Minibinder substitutions against a Streptomyces SMI1/KNR4 family protein

The target is an SMI1/KNR4 family protein from an unclassified Streptomyces.

Target sequence: MSTHTITARGPDTTSGLALDLPPRLLDEEFGAGRIVRFEEIDFPRTLTHEPTRRFLREVGLPEETPWFRLDLDVPLATLEEYAVHELRSPLPLPPGASRLVRLGEAAEGTSLTLDGTTGAVLSWPGPGTAPQPLKADVSGLAFLLWLAHHRSARALGDMGEPVALAP

Starting binder sequence: MEMKEYFELNDEELSKALDEFFKEKLKELEPTGLDIDTRIMYAYVAFMPLAKKYKKENGIDRESMKLVGKAARKKQFEFEDYYEALRQ

Computed backbone of the complex, before any changes:
């Protein structure tokens, strides 16, 4: 019997997120030195969703997986800030770009972002496109990354291919 | 001030140096007509790419970059708070 219990209950969870993840779930799967935990000063002011802030401080996210690379050059940027510096594109940003917080890069250059008000995780291919819902919040994202890595380790023993990140 | 110096300063000195950087940028942007919150954001975004470039070109470690980046964000928040208080 595993000492790790994952409770899927939606917003009524103890954490206030979709899932209650064991605090060290990611550390055990990815290695403790591979998990990034944030500080309050790392968050843009428009990240007001307290359960998300707490998750990022206390549980963290893996710094790099085959499917997602966390932006390690904190503090985290809003899409508005990111566009001024990194994109230099004339194409429009999505509405509320100042409230969308970039976490890092998924496959094929897609940004993973947070809605700073709701905690929703969205994928964003870039300027001129609308963000697409991916997960209800960071707990769902973390579990997806954990599951993909965990299953990939078993599959790798047989075939050597990582499990692709899927909806 | 040269970017190298920001990475060599202690916390108090770094805060003061960033204060001057932000003041200069806010003044420089005054003729644009942009609101103060936008100018403060632009000062932050003007500083951070320079610091990241310096880090890359000079092999500055991640922890040193984090310290400078956190100081810059903290300074941004200080300016935001100051101007918000003036609107009250």
């Amino acid at each position: 019997m595993s000492t790790h219990t994952i409770t899927a209950r939606g917003p009524d969870t103890t954490s206030g997120l979709a899932l209650d993840l064991p605090p060290r779930l990611l550390d055990e799967e990815f290695g403790a030195g591979r998990i990034v935990r944030f500080e309050e000063i790392d968050f843009p002011r428009t990240l007001t969703h307290e359960p998300t802030r707490r998750f990022l401080r206390e549980v963290g996210l893996p710094e790099e997986t085959p499917w997602f690379r966390l932006d390690l050059d904190v503090p985290l940027a809003t899409l508005e800030e990111y566009a001024v510096h990194e994109l230099r594109s004339p194409l429009p940003l999505p509405p509320g770009a100042s409230r969308l917080v970039r976490l890092g890069e998924a496959a094929e250059g897609t940004s993973l972002t947070l809605d700073g008000t709701t905690g929703a995780v969205l994928s964003w291919p870039g300027p001129g496109t609308a963000p697409q819902p991916l997960k209800a919040d960071v707990s769902g994202l973390a579990f997806l990354l954990w599951l993909a890595h965990h299953r990939s380790a078993r599959a790798l023993g047989d075939m050597g291919e990582p499990v692709a990140l899927a909806p | 001030m040269e970017m190298k110096e920001y990475f060599e300063l202690n916390d108090e000195e770094l805060s003061k140096a960033l204060d001057e950087f932000f003041k200069e940028k806010l003044k420089e942007l005054e003729p644009t007509g942009l609101d103060i919150d936008t100018r403060i954001m632009y000062a932050y975004v003007a500083f951070m790419p320079l610091a990241k470039k310096y880090k890359k070109e000079n092999g500055i470690d991640r922890e040193s970059m984090k310290l400078v980046g956190k100081a810059a964000r903290k300074k941004q928040f200080e300016f935001e708070d100051y101007y918000e208080a003036l609107r009250q």

All structures and binding effects described here come from computation, and none has been measured.

Arg62Val is predicted to leave binding to the target essentially unchanged. In the fourth helix of the binder, Arg62 forms a salt bridge with Glu63 on a target loop. Valine is short and uncharged, and only grazes the target's Leu72. The salt bridge therefore seems to be worth little, as is common for charge pairs that compete with water. The starting design remains the parent sequence, the best so far and the basis of the next mutant.

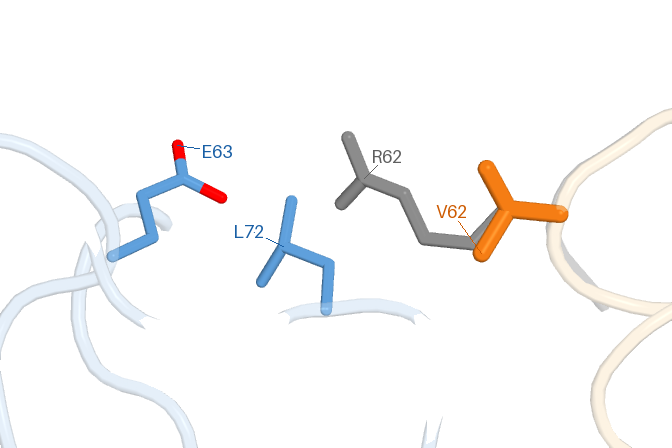
Arg62Val near the target's Glu63 and Leu72, with the old side chain in gray, the new one in orange and target residues in blue. Throughout, dashed lines are the polar contacts of just the one model drawn; the discussion ignores those that don't recur across predictions.

Once Asp81Glu is made, the binder is expected to grip the target more loosely than the parent sequence does. Asp81, farther along the fourth helix, forms a salt bridge with Arg45 on a target loop. Glutamate keeps both the charge and the bridge, so the contacts alone do not explain the loss. Its longer, more flexible side chain may be costlier to hold in place. Asp81 stays.

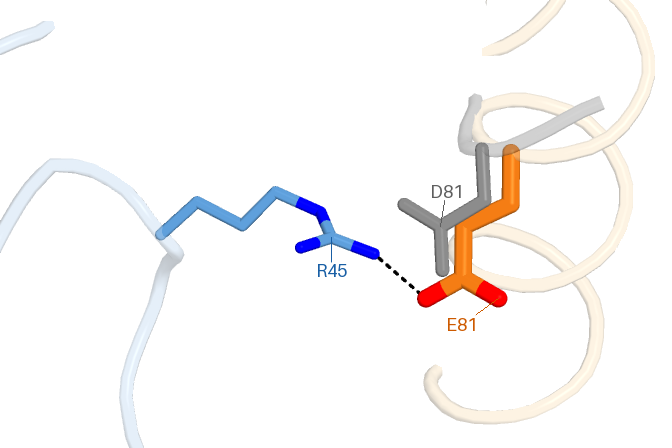
Asp81Glu beside the target's Arg45.

With Pro49Ser, the binder appears in the prediction to bind the target more tightly. Position 49 lies in the binder's third helix, and proline and serine both rest against the target's His85, so the gain has no obvious source in the contacts. Serine does restore the backbone NH that proline lacks, which may ease the helix, and its small polar side chain is a reasonable neighbor for histidine. Ser49 becomes part of the parent sequence.

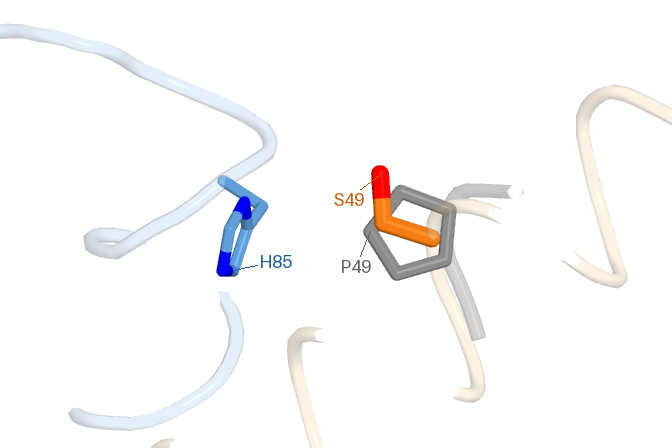
Pro49Ser beside the target's His85.

The Glu80Val mutant should, as modelled, bind the target about as well as the parent sequence. Like its neighbor Asp81, the binder's Glu80 pairs with the target's Arg45, whereas valine makes only glancing contact there. This salt bridge looks dispensable, perhaps because Asp81 is still present to balance the arginine's charge. The substitution is not adopted.

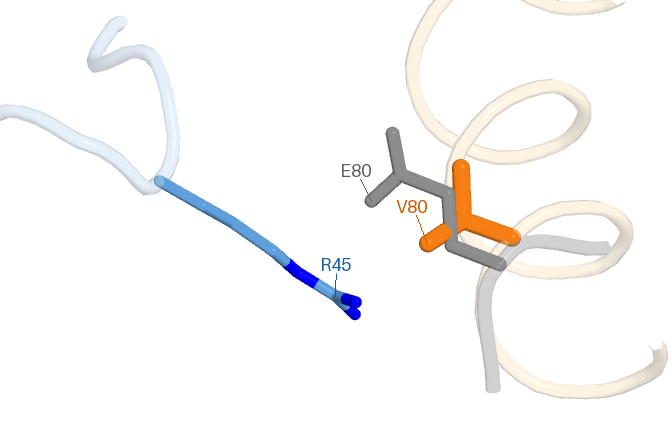
Glu80Val beside the target's Arg45.

Asp81Gln greatly weakens predicted binding to the target. Glutamine replaces the binder's carboxylate with a neutral amide, and the salt bridge to the target's Arg45 gives way to no lasting contact at all. Since glutamine is about as long as glutamate but does more damage, the negative charge probably matters in addition to the fit. The parent sequence keeps Asp81.

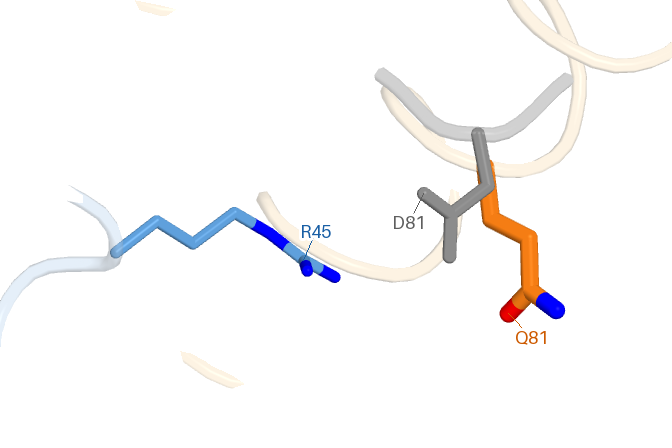
Asp81Gln and the target's Arg45.

Once Asp81Ser is made, the modelled binder holds the target more loosely than the parent sequence does. Serine is short and polar but uncharged, and it fails to engage the target's Arg45. The binder's Lys74 also loses its packing against the target's Ile41. A small side chain is apparently no substitute for the salt bridge, and the mutant is set aside.

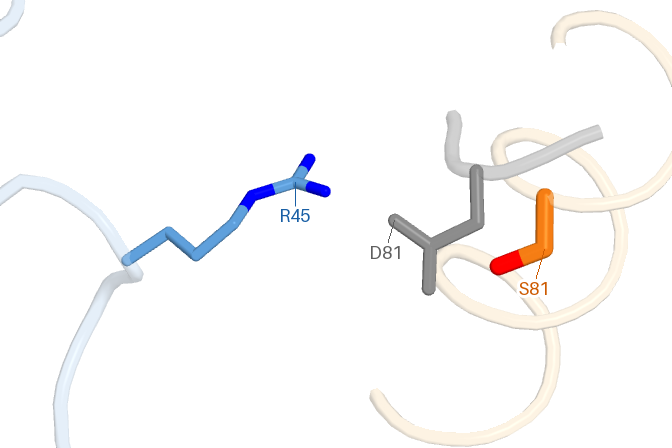
Asp81Ser and the target's Arg45.

With Ala46Glu, the binder appears to bind the target about as tightly as before in the computed complex. Ala46, in the binder's third helix, has no stable contact with the target, and glutamate gains none despite its greater reach. A charge with no partner would be expected to do little, and alanine is retained.

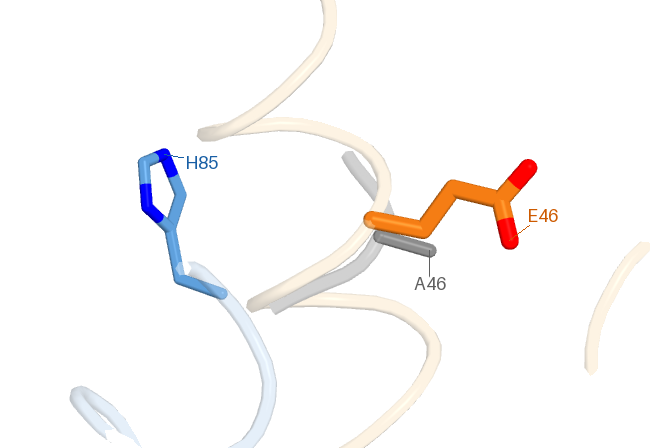
Ala46Glu with the target's His85.

The Tyr42His mutant is predicted to bind the target much as the parent sequence does. Tyr42, also in the binder's third helix, lies against Val84 on a target helix. Histidine covers the same valine with a smaller, more polar ring, which suggests that the contact needs neither the full bulk of tyrosine nor its hydroxyl. Tyr42 stays.

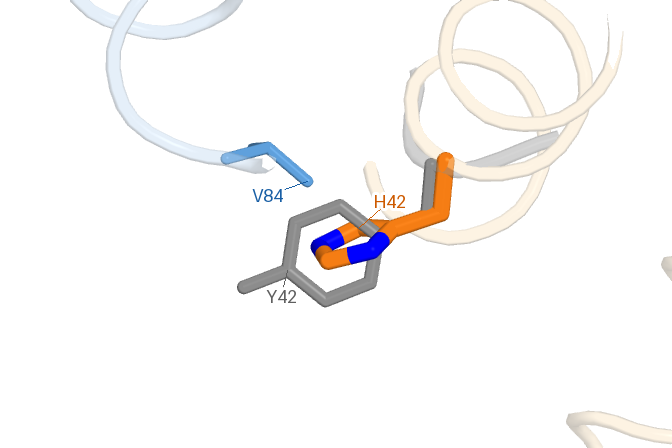
Tyr42His beside the target's Val84.

Lys55Glu weakens computed binding to the target. Lys55, in the third helix of the binder, only brushes the target's Asp73, but it offers a positive charge to that acidic loop residue. Glutamate puts a negative charge close to the aspartate instead. Repulsion is the likely cause of the loss, so even a position with little direct contact can be sensitive to charge. Lys55 is kept.

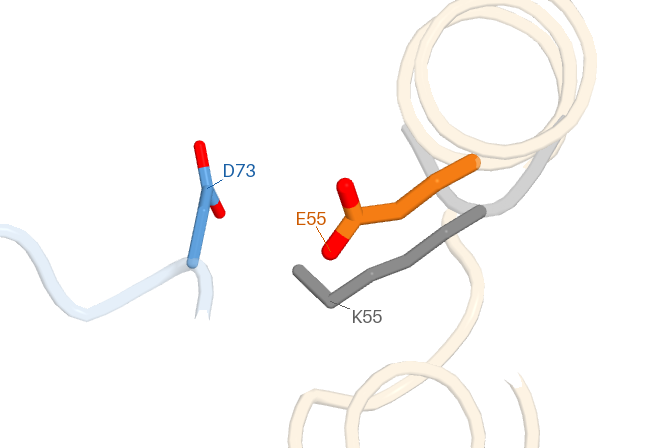
Lys55Glu near the target's Asp73.

Once Ala46Phe + Leu67Arg + Phe77Lys are made, the binder is expected to grip the target less firmly than the parent sequence does. The binder's new Phe46 just reaches the target's Val84, and position 67, in the fourth helix, has no steady contact as either leucine or arginine. In that same helix, Phe77 packs against the target's Ile41 and Arg45. Lysine trades this packing for a hydrogen bond to the backbone of the target's Phe43, while the binder's Arg73 picks up contact with the target's Ile41. Replacing an aromatic ring with a positive charge near an arginine is a plausible cause of the loss, but the substitutions are not tested separately. None is carried forward.

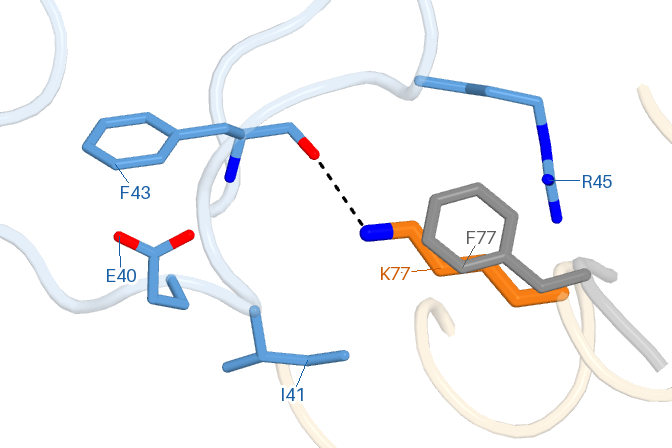
Phe77Lys among the target's Glu40, Ile41, Phe43 and Arg45.

With Tyr42Lys, the binder appears to bind the target about as tightly as the parent sequence, according to the prediction. Lysine makes only faint contact with the target's Val84, where tyrosine lies against it, and the binder's Arg73 again gains packing on the target's Ile41. Either the ring contributes little or the added contact makes up for it. The parent sequence is unchanged.

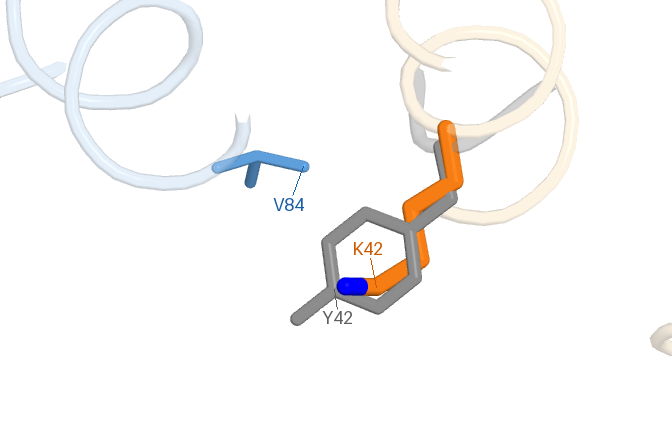
Tyr42Lys near the target's Val84.

The Lys70His mutant should bind the target more avidly than the parent sequence, as computed. Lys70, in the binder's fourth helix, forms a salt bridge with the target's Glu39 and packs against its Ile41. Histidine gives up the bridge, keeps the packing and adds a hydrogen bond to the target's Asp42. A compact ring with polar nitrogens may suit these adjacent hydrophobic and acidic residues better than a flexible lysine. The binder's Arg73 also packs on the target's Ile41, although it does so in earlier mutants that bring no gain. His70 joins Ser49 in the parent sequence.

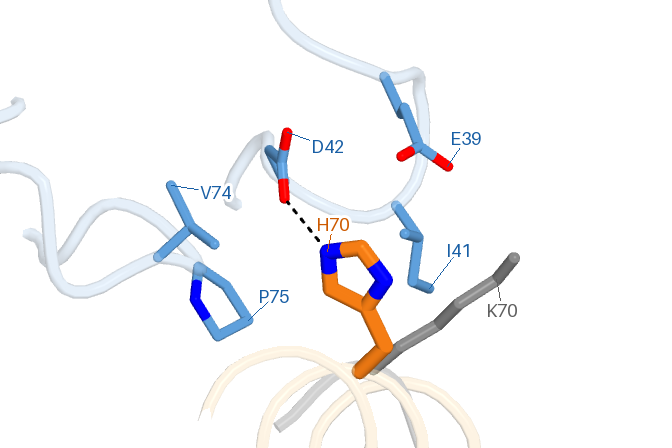
Lys70His among the target's Glu39, Ile41, Asp42, Val74 and Pro75.

Tyr42Trp leaves predicted binding to the target about where it was. Tryptophan rests on the target's Val84 as tyrosine does, and its larger ring finds no further partner. With histidine, lysine and tryptophan all tolerated, this binder position seems to care little about size or polarity. Tyrosine is retained.

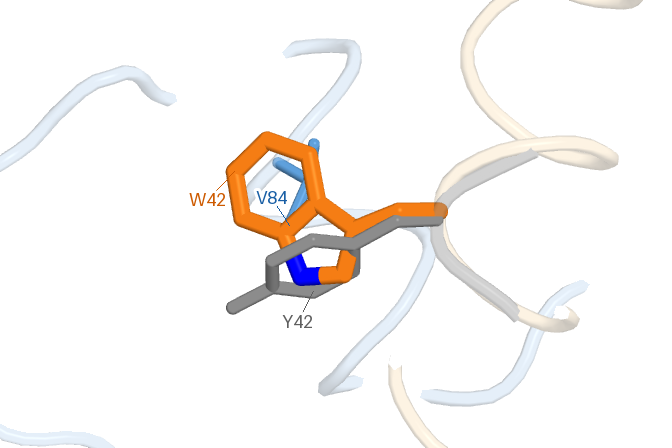
Tyr42Trp beside the target's Val84.

Once Asp81Gly is made, the binder is predicted to hold the target more loosely than the parent sequence does. Glycine has no side chain to offer the target's Arg45, so the salt bridge disappears, and it may also make the binder's helix less stable. Together with the glutamate, glutamine and serine mutants, this suggests that the site prefers a negative charge on a short side chain. Asp81 remains.

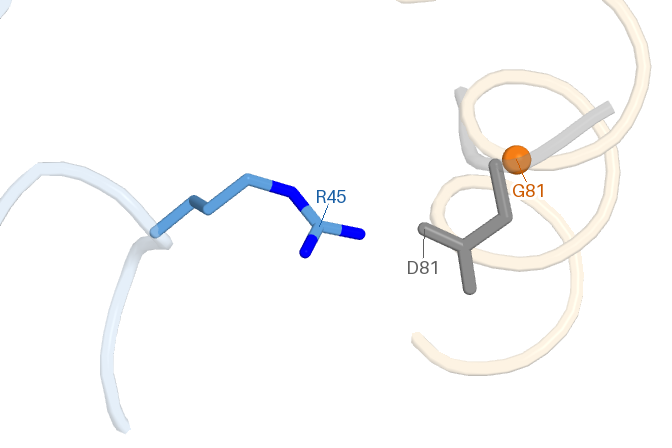
Asp81Gly and the target's Arg45.

With Tyr44Glu, the modelled binder appears to bind the target about as tightly as before. Tyr44, in the binder's third helix, packs against the target's Glu81, and the substitution brings two negative charges close together. Elsewhere, the binder's His70 gains packing on the target's Asp42, and the binder's Arg73 forms hydrogen bonds to the backbone of the target's Asp42 and Phe43. These additions may offset the repulsion, or the glutamate may simply be well screened by water. The substitution is not taken up.

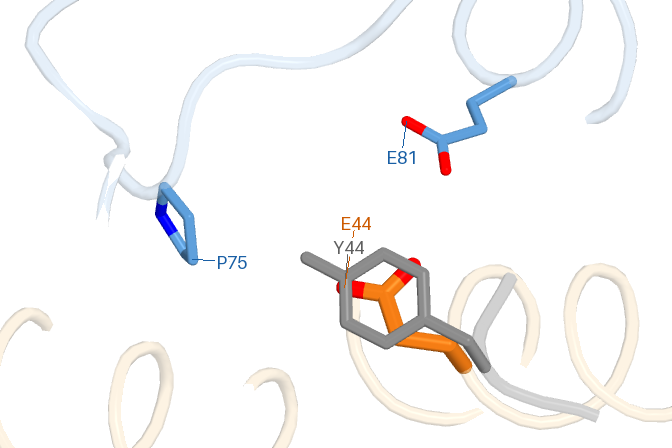
Tyr44Glu near the target's Pro75 and Glu81.

The Leu34Lys + Met65Phe + Glu80Val mutant is expected to bind the target more avidly than the parent sequence. Position 34, in a binder loop, makes no lasting target contact before or after. In the fourth helix, Met65 has none either, but phenylalanine packs against the target's Asp73. Val80 again gives up the salt bridge to the target's Arg45 and only skims that residue. Since Glu80Val alone made little difference in an earlier parent sequence, the new phenylalanine contact is a plausible source of the gain. It is never tested alone, however, and Lys34 could contribute through its charge or an effect on the fold. All three substitutions enter the parent sequence.

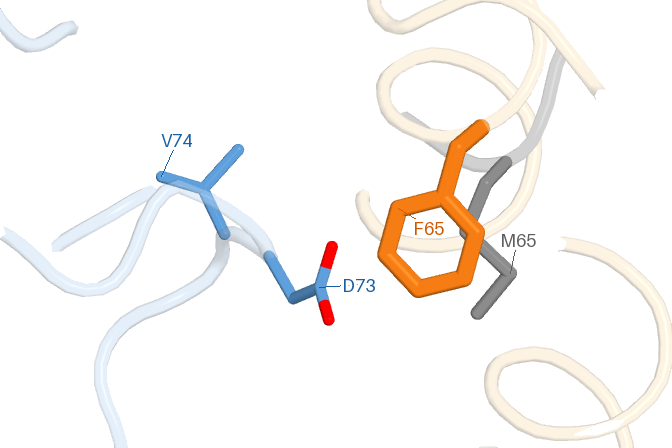
Met65Phe beside the target's Asp73 and Val74.

Met41His + Tyr44Met + Lys74Gly weakens predicted binding to the target. In the binder's third helix, Met41 packs against the target's Glu80 and Glu81. Histidine instead touches the target's Pro44 and forms hydrogen bonds to its Glu81 and the backbone of its Asp42. The binder's Met44 loses tyrosine's light contact with the target's Pro75 and Glu81, and Gly74 loses lysine's packing on the target's Ile41.

The binder also shifts on the target. Its Lys34 and Asp37 gain salt bridges with the target's Glu80 and Arg45, respectively, but its Tyr42 moves from the target's Val84 to His85, and its Val45 loses both of those partners. The new polar contacts apparently do not repay the lost packing, though no single substitution can be blamed. The parent sequence stands.

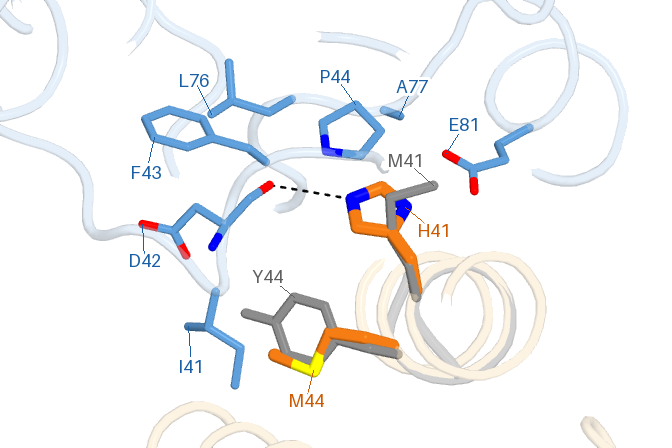
Met41His and Tyr44Met, with the old binder laid onto the new pose, among the target's Ile41, Asp42, Phe43, Pro44, Leu76, Ala77 and Glu81.

The best design overall carries Leu34Lys + Pro49Ser + Met65Phe + Lys70His + Glu80Val. It is predicted to bind far better than the starting design, and its interface is modelled with confidence.

Final binder sequence: MEMKEYFELNDEELSKALDEFFKEKLKELEPTGKDIDTRIMYAYVAFMSLAKKYKKENGIDRESFKLVGHAARKKQFEFVDYYEALRQ

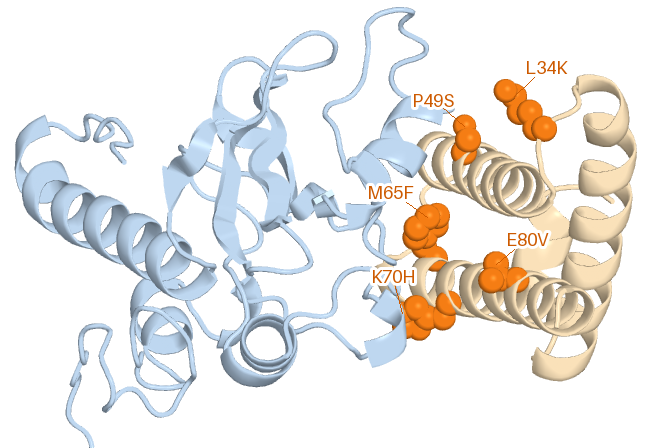
The whole final complex, with the target in pale blue, the binder in pale orange and side chains that differ from the start as orange spheres.

The predictions favor a binder that meets this largely acidic surface with its third and fourth helices. On the fourth helix, the clearest preference is for aspartate at position 81, opposite the target's Arg45. Histidine is favored over lysine at position 70, against the target's Ile41 and Asp42. Phe77 and Lys74 also cover the target's Ile41, and Phe65 lies on its Asp73. These look worth keeping, although the evidence comes only from combined substitutions. The binder's Arg73, which is never varied, forms a salt bridge with the target's Glu81, packs on its Ile41 and Pro75, and hydrogen bonds to the backbone of its Leu76.

On the third helix, the predictions favor serine over proline at position 49 and lysine over glutamate at position 55. In the final model, Ser49 hydrogen bonds to the target's His85 and Lys55 forms a salt bridge with its Asp73. The binder's Met41 and Val45 supply nonpolar packing along the target's stretch from Glu80 to His85, though neither is tested alone. Binder positions 42, 44, 46, 62 and 80 tolerate the single substitutions tried, so not every salt bridge or aromatic contact needs preserving. The predictions disfavor lengthening or neutralizing the binder's Asp81, placing an acid at position 55 near the target's Asp73 and, more tentatively, giving up packing on the target's Ile41, Val84 and His85 in exchange for polar contacts.